Nanobody design against a bacterial response regulatory domain-containing protein

Target sequence: MKRIIILNEDLETQMRMYLALSTRYKVEIAEDEAMLMRMIRRKKPRLIFLDGEYSGYAREGKSITKTVRKIKKKYNELHVIAVLNSHANKETNSDHVLYHPVNEKDVRDAVQSLLELSPLTF

Starting nanobody, numbered sequentially like the target: EVQLQASGGGLVQPGGSLRLSCAASGITLSDYFMSWYRQAPGKQREVVATIFDPDSIYYQDSVEGRFTISRDMAKNTVYLQMNSLKPEDTAVYFCNAIRLGGPINEYWGQGTQVTVSS

Modelled complex:
């Protein structure tokens, strides 16, 4: 199964995303950026979710946009979905954007469009 | 050692009721999403209901309003009260415990058969 890693600190969001994806994908949770980066290197996922409410982005010089840029520069074939607050006003340069609160259909559809319908994977 | 002991299955007529129990040992329920899954012959296993706490409960559409998931923290036990049973509810029912947040820990109980038949 293709591997997906979710950077998210909210258990309710984690559970909804896990239930949406776990029948088709190997889903794993990273609770911080350091864990996420180790998991990307070691496990070579096909897709990651980055949560814009991740507490590490509140620190000076940190942002989801910089994280996406760093990840895409090093892992250019890795798909990135950003999950943003509806009040967020950020450009992320991710492959897709979802908004809180997430629902299972939108999560599945976003992943399927990137992993199952991509012209590059044909 | 983690064990999930499911019980309470049986044969019941349409419209009847059953209560499934899942006694857990080796885990604390408050750290886990507790779920009931079911698998009918020739079908994939599907989630029926999930509970994390009283404010975080989910039901499959086909059972909402008929089934109630609950837990007794003192007995470390999860229940599925199944009312207004239909033949399509016939399946093996499984208890599941999953802890999210970093490394995923997932445990499955043995199945208990529920048969709804005239």
């Amino acid at each position: 199964m293709k591997r997906i890693i979710i950077l998210n600190e909210d258990l309710e969001t984690q559970m909804r995303m896990y239930l949406a994806l776990s029948t088709r994908y190997k889903v794993e949770i990273a609770e911080d950026e350091a864990m996420l980066m180790r998991m990307i290197r070691r496990k070579k996922p096909r897709l990651i979710f980055l949560d814009g409410e991740y507490s590490g982005y509140a620190r000076e010089g940190k942002s989801i946009t910089k994280t996406v840029r760093k990840i895409k520069k090093k892992y250019n074939e890795l798909h990135v979905i950003a999950v943003l607050n509806s009040h967020a006003n950020k450009e992320t340069n991710s492959d897709h954007v979802l908004y809180h609160p997430v629902n299972e259909k939108d999560v599945r559809d976003a992943v399927q469009s990137l992993l199952e319908l991509s012209p590059l994977t044909f | 050692e983690v064990q999930l002991q499911a019980s309470g299955g049986g044969l019941v007529q349409p419209g009847g009721s059953l209560r499934l129990s899942c006694a857990a040992s080796g885990i604390t329920l408050s750290d886990y999403f507790m779920s009931w899954y079911r698998q009918a012959p020739g079908k994939q296993r599907e989630v029926v209901a999930t509970i994390f706490d009283p404010d975080s409960i989910y039901y499959q559409d086909s059972v909402e309003g008929r089934f109630t998931i609950s837990r007794d923290m003192a007995k470390n036990t999860v229940y599925l009260q199944m009312n207004s049973l239909k033949p399509e509810d016939t399946a093996v029912y499984f208890c599941n415990a999953i802890r999210l947040g970093g490394p995923i820990n997932e445990y499955w109980g043995q199945g208990t058969q529920v048969t709804v038949s005239s």

None of these binders was made or assayed; all structures and binding effects are predictions.

Candidate 1 changed the binder's I to V at position 98, in CDR3. By the model's reckoning, it was a stronger binder than the starting sequence. Both side chains packed against target Y18, so the contacts did not explain the gain, though the smaller valine may have fitted more easily. This became the parent sequence.

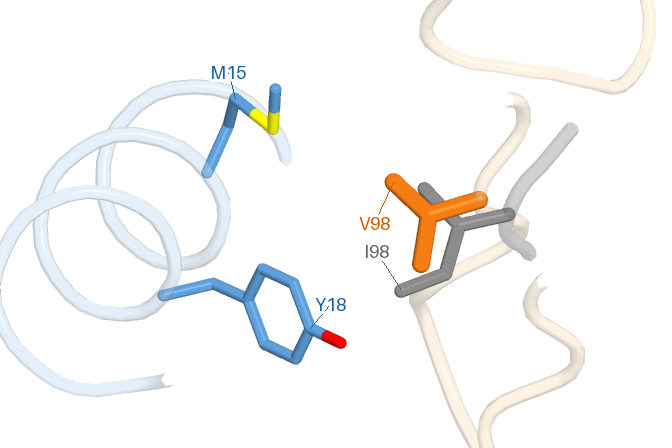
I to V at position 98 near target M15 and Y18, with the old side chain gray, the new one orange and target residues blue. The close-ups each come from a single predicted structure, whose polar contacts are dashed; the discussion ignores those that don't recur across predictions.

Candidate 2 changed E to D at position 106, in CDR3. On a quick computational pass, this seemed to hurt binding. The shorter acid kept the hydrogen bond to target Y18 and added packing against it, while binder Y37 and I104 reached target S22 and V27, respectively. These added contacts left the decline unexplained. The parent stayed.

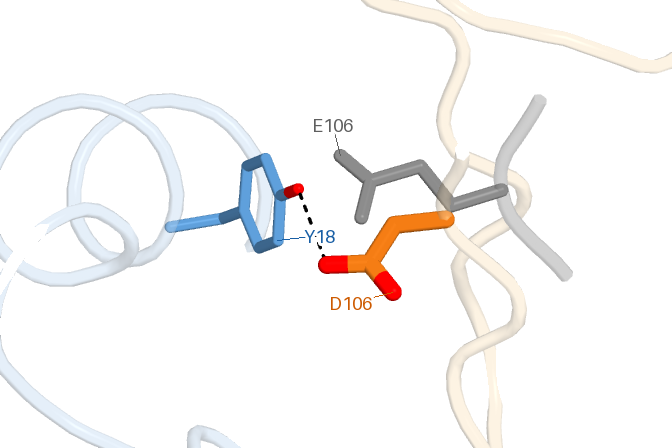
E to D at position 106, with target Y18.

Candidate 3 combined T to L at position 28, F to L at 52 and E to D at 106. Its interface was predicted to bind worse. Position 28 stayed clear of the target, L52 packed on target M15, and D106 formed a salt bridge with target K26. However, binder F33 shifted from target L11 toward Y18 and L19, and binder L100 lost target Y18. That rearrangement may have outweighed the salt bridge. The mutations were dropped.

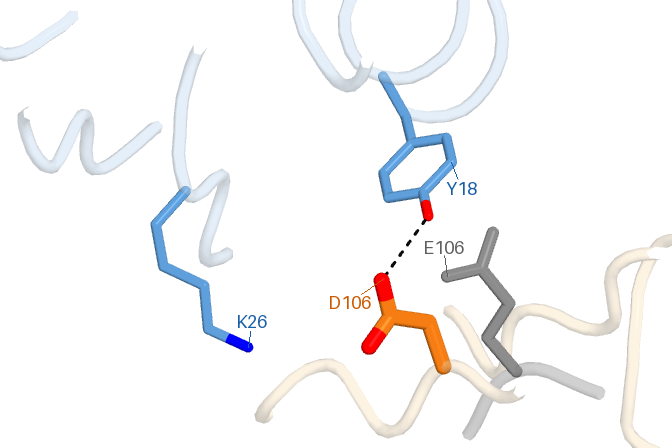
E to D at position 106, with target Y18 and K26.

Candidate 4 combined M to P at position 34, F to L at 52 and G to P at 102. The model rated it a stronger binder than the parent sequence. In CDR2, F52 had only grazed target L11, whereas L52 packed against target E12, M15 and R16. In CDR3, G102 had brushed target I29 and E31, whereas P102 rested on E31 and M35. Position 34 made no lasting contact.

Binder S56 also gained a hydrogen bond to target R16, although binder G101 lost its backbone bond to target Q14 and binder D53 came near the like-charged target E12. The broader packing plausibly outweighed these costs, but no mutation could be credited alone. All three were carried forward.

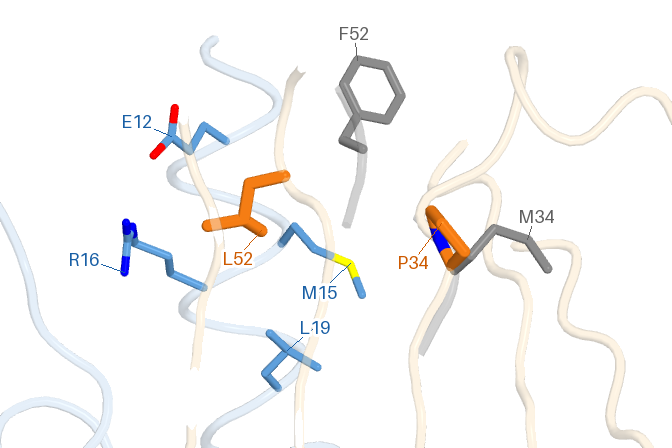
F to L at position 52 and M to P at 34, with target E12, M15, R16 and L19 and the old binder overlaid on the new pose.

Candidate 5 combined F to V at position 33, S to P at 56, L to Q at 100 and I to L at 104. A first look at the prediction suggested much weaker binding, and the model could not place the binder reliably. In the parent, F33 had covered target L11 and M15, L100 had packed on target Q14, M15 and Y18, and S56 had hydrogen-bonded to target E12 and R16. Losing nonpolar surface and a hydroxyl together was probably too much. The parent was kept.

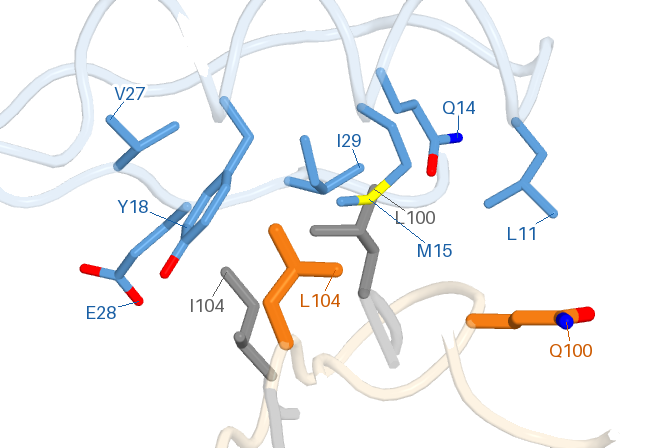
I to L at position 104 and L to Q at 100, with target residues including Q14, M15 and Y18.

Candidate 6 tried E to D at position 106 alone on the current parent. The modelled interface bound worse. Aspartate retained the hydrogen bond to target Y18 but lost glutamate's packing on it, while binder I104 gained target V27. Since the same mutation had added Y18 packing in candidate 2 and still fared worse, packing offered no consistent explanation. It was not kept.

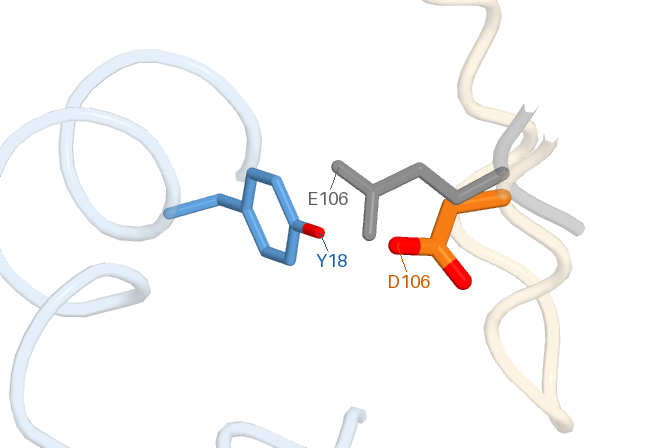
E to D at position 106, beside target Y18.

Candidate 7 changed F to R at position 33, in CDR1. By the model's estimate, it was a far weaker binder than the parent sequence. Arginine kept target M15 but lost L11. Binder S56 also lost its bond to target R16, and binder E106 its packing on target Y18. A flexible, charged side chain was probably a poor substitute for a flat ring on this nonpolar patch. F33 stayed.

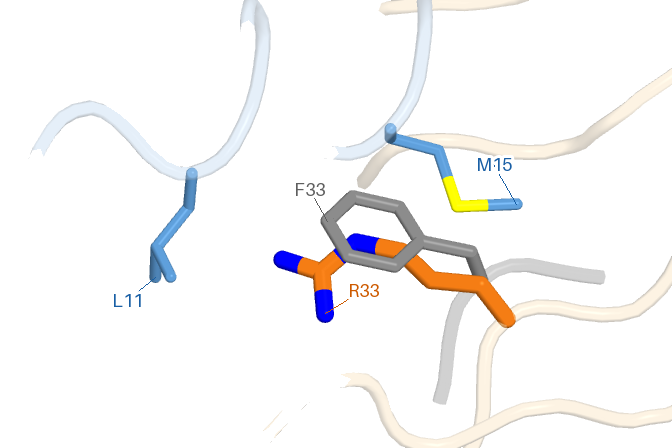
F to R at position 33, with target L11 and M15.

Candidate 8 combined F to I at position 33, S to R at 35 and L to T at 100. In a quick computed check, these seemed to hurt binding badly, and no dependable pose emerged. Two hydrophobic side chains on target M15 had shrunk, and a bulky charge had replaced a serine that just reached target M15 and L19. Any of these could have disrupted the fit, and none was kept.

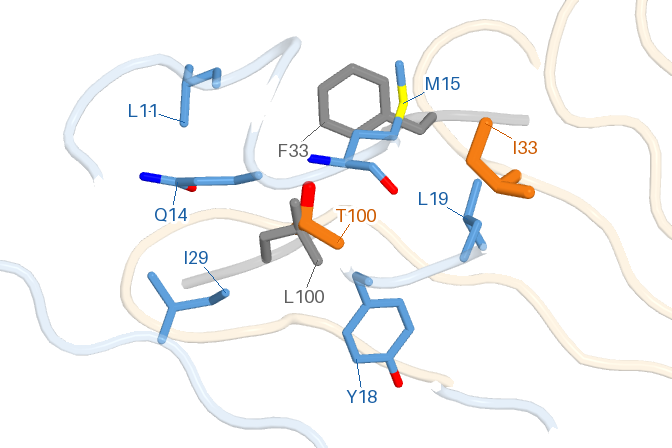
L to T at position 100 and F to I at 33, with target residues including L11, Q14, M15 and Y18.

Candidate 9 changed I to P at position 104. This variant's interface was expected to bind worse. Proline still packed on target Y18, but binder E106 no longer did. Proline's constrained backbone may have disturbed how CDR3 lay around the tyrosine. I104 was retained.

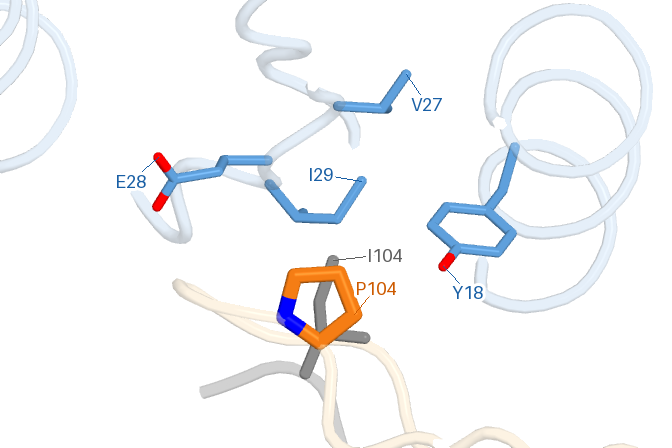
I to P at position 104, with target Y18, V27, E28 and I29.

Candidate 10 changed F to W at position 33. The model judged it a much weaker binder than the parent sequence. Tryptophan touched the same target residues, L11 and M15, so the contacts did not account for the drop. Together with the arginine result, this suggested a site sensitive to size and shape, where aromatic character was not enough. The parent was unchanged.

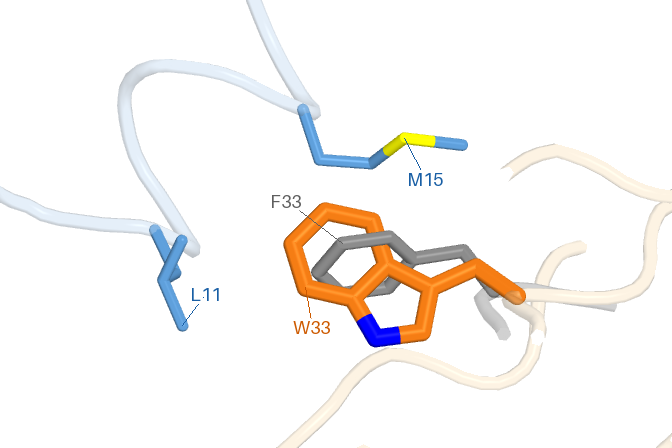
F to W at position 33, with target L11 and M15.

Candidate 11 combined D to S at position 53, Y to D at 58, L to Y at 100 and I to F at 104. At a glance, predicted binding suffered greatly, with no trustworthy pose. Binder Y58 had packed on target L19 and E104, so aspartate there could have both lost packing and repelled the glutamate. The larger rings at 100 and 104 may also have crowded target Y18. The set was discarded.

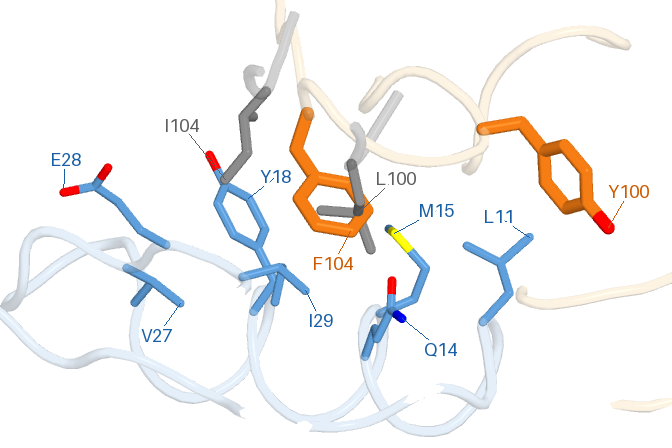
I to F at position 104 and L to Y at 100, with target residues including Q14, M15 and Y18.

Candidate 12 combined D to E at position 31, D to T at 55, P to A at 102 and E to D at 106. The computed interface bound about as well as before. Positions 31 and 55 had no stable contact either way, and alanine preserved proline's packing on target E31 and M35. D106 held the hydrogen bond to target Y18 without the packing, while binder L100 and I104 picked up target L11 and V27, respectively. The parent stayed.

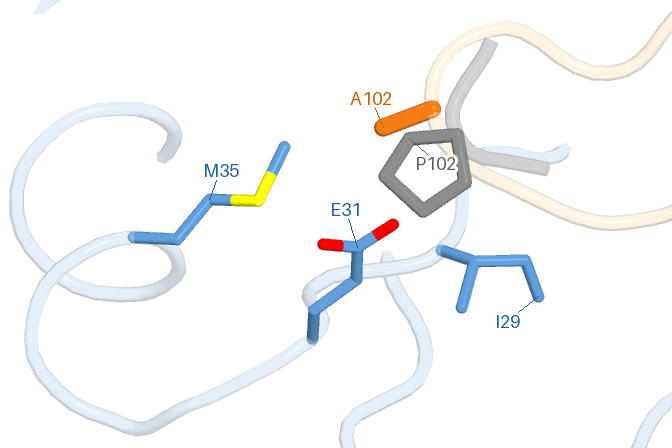
P to A at position 102, with target I29, E31 and M35.

Candidate 13 combined D to S at position 53, P to I at 103, N to L at 105 and E to D at 106. By the model's reckoning, it was a stronger binder than the parent sequence. Neutral S53 lightly touched target E12, removing a like-charge pairing, which was a plausible but unisolated source of the gain. Positions 103 and 105 made no sustained contact, and D106 kept only the hydrogen bond to target Y18. Having fared worse alone, D106 may simply have been carried by the others. All four entered the parent sequence.

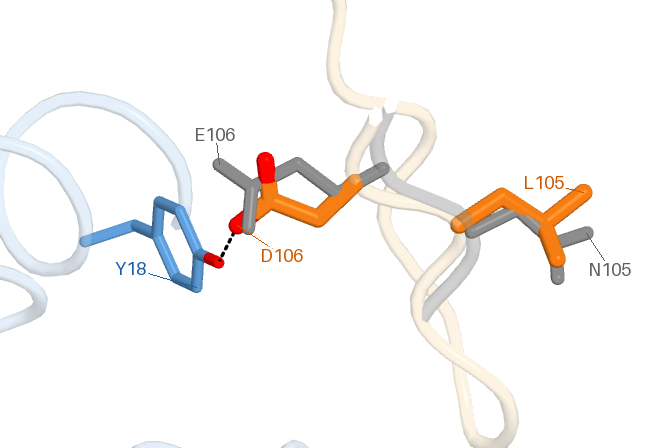
E to D at position 106 and N to L at 105, with target Y18.

Candidate 14 combined F to V at position 33, Y to F at 58 and P to L at 102. A quick pass through the model pointed to far weaker binding. V33 lost target L11, F58 lost target L19, and L102 left target E31 and M35 altogether. Binder S56 also lost its bond to target R16. New packing by binder Y37, L100 and D106 apparently did not compensate. The mutations were dropped.

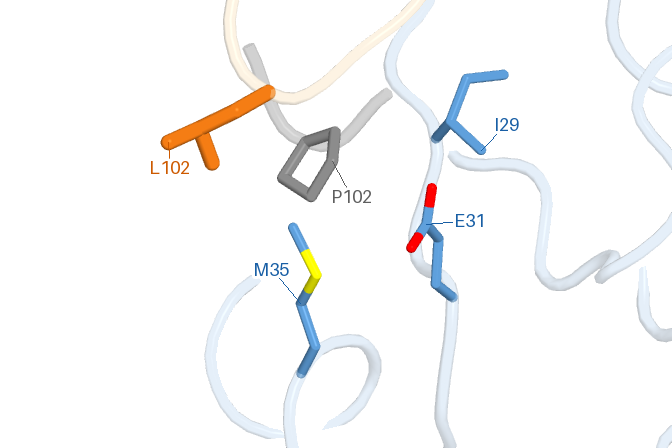
P to L at position 102, with target I29, E31 and M35.

Candidate 15 combined T to I at position 50, S to A at 53 and S to D at 56. The interface was predicted to bind much worse. I50 packed on target L19 as threonine had, and A53 lost a faint contact with target E12. D56 traded serine's hydrogen bonds for a salt bridge with target R16, but also pressed a negative charge against E12. A neutral hydroxyl, which can both donate and accept, probably suited this mixed-charge pair better. The parent was kept.

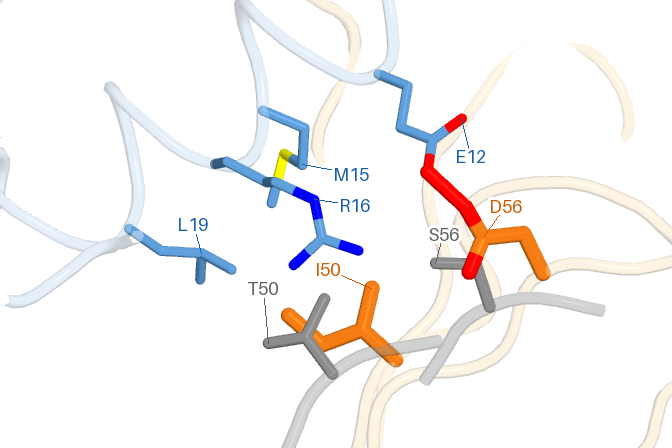
S to D at position 56 and T to I at 50, with target E12, M15, R16 and L19.

Candidate 16 combined T to V at position 50, P to I at 102 and I to R at 104. The model made it a far weaker binder than the parent sequence and found no convincing pose. The original residues had packed on target L19, on E31 and M35, and on Y18, respectively. Extra bulk at 102 or a charge at 104 might have been responsible, but the effects could not be separated. None was kept.

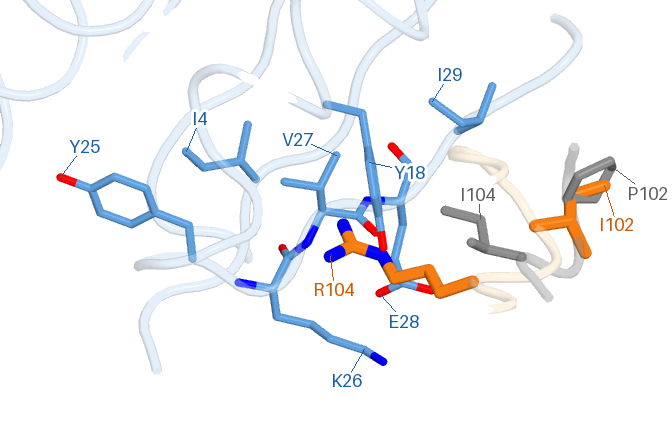
P to I at position 102 and I to R at 104, overlaid on the earlier design's pose, with target residues including Y18, V27 and I29.

Candidate 17 changed L to P at position 52. On a brief computational look, this seemed to hurt binding severely. Proline kept target M15 but lost E12 and R16, and binder V98 lost target M15, although binder L100 gained target L11. Proline probably lacked leucine's reach along the helix and may have distorted CDR2. L52 stayed.

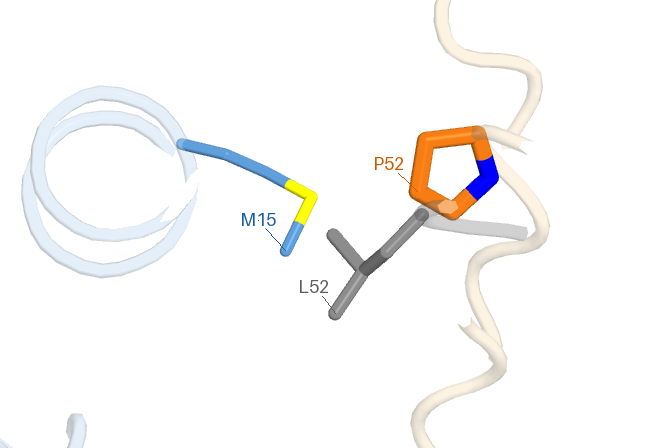
L to P at position 52, with target M15 and the old binder overlaid on the new pose.

Candidate 18 combined T to S at position 28, I to T at 57 and P to A at 102. The modelled interface bound essentially no differently. Positions 28 and 57 remained out of steady contact. Alanine again packed on target E31 and M35 and added a backbone hydrogen bond to E31, which brought no evident net gain. The parent was retained.

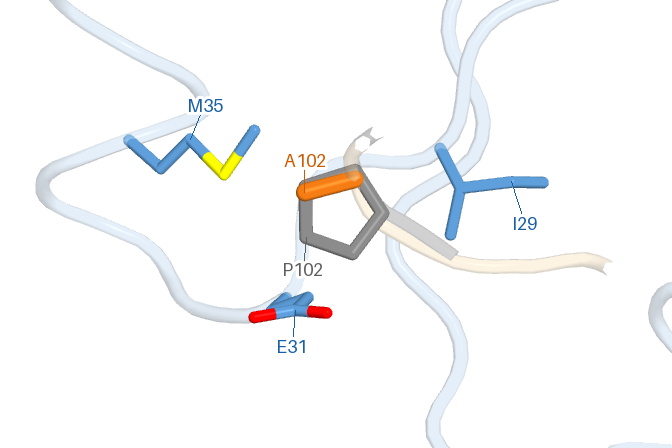
P to A at position 102, beside target I29, E31 and M35.

The best design was candidate 13, which included the mutations from candidates 1 and 4. It had a confidently modelled interface and was predicted to bind far better than the start.

Final sequence: EVQLQASGGGLVQPGGSLRLSCAASGITLSDYFPSWYRQAPGKQREVVATILSPDSIYYQDSVEGRFTISRDMAKNTVYLQMNSLKPEDTAVYFCNAVRLGPIILDYWGQGTQVTVSS

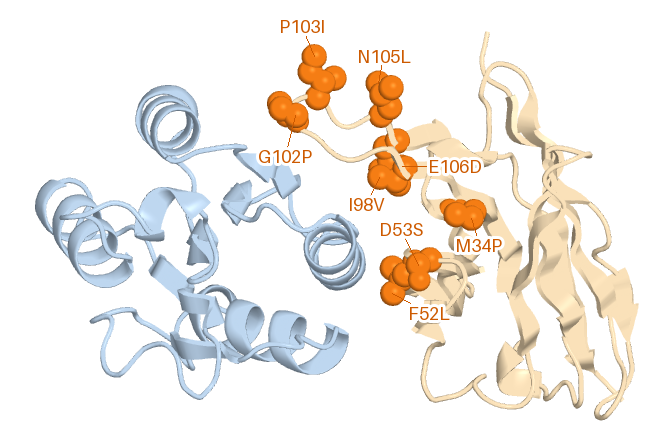
The final complex, with the target pale blue, the binder pale orange and side chains that differ from the start as orange spheres.

For this target, the predictions favored closely fitted nonpolar side chains along the helix bearing L11, M15, Y18 and L19. Binder F33 covered target L11 and M15, and L52 spanned target E12, M15 and R16. Binder V98, L100 and I104 gathered around target Y18, while V47, T50 and Y58 met target L19. The evidence was clearest at binder positions 33, 52, 98 and 104, where single mutations were compared.

At the edges, the predictions favored neutral serines at binder positions 53 and 56 near target E12, and a compact proline or alanine at 102 against target E31 and M35, though these preferences came from combined mutations. Either acid at 106 hydrogen-bonded to target Y18, with glutamate preferred in direct comparisons. The predictions argued against replacing F33, placing proline at 52 or 104 and, less certainly, adding bulk at 102 or negative charge beside target E12. An added hydrogen bond or salt bridge did not by itself signal better predicted binding.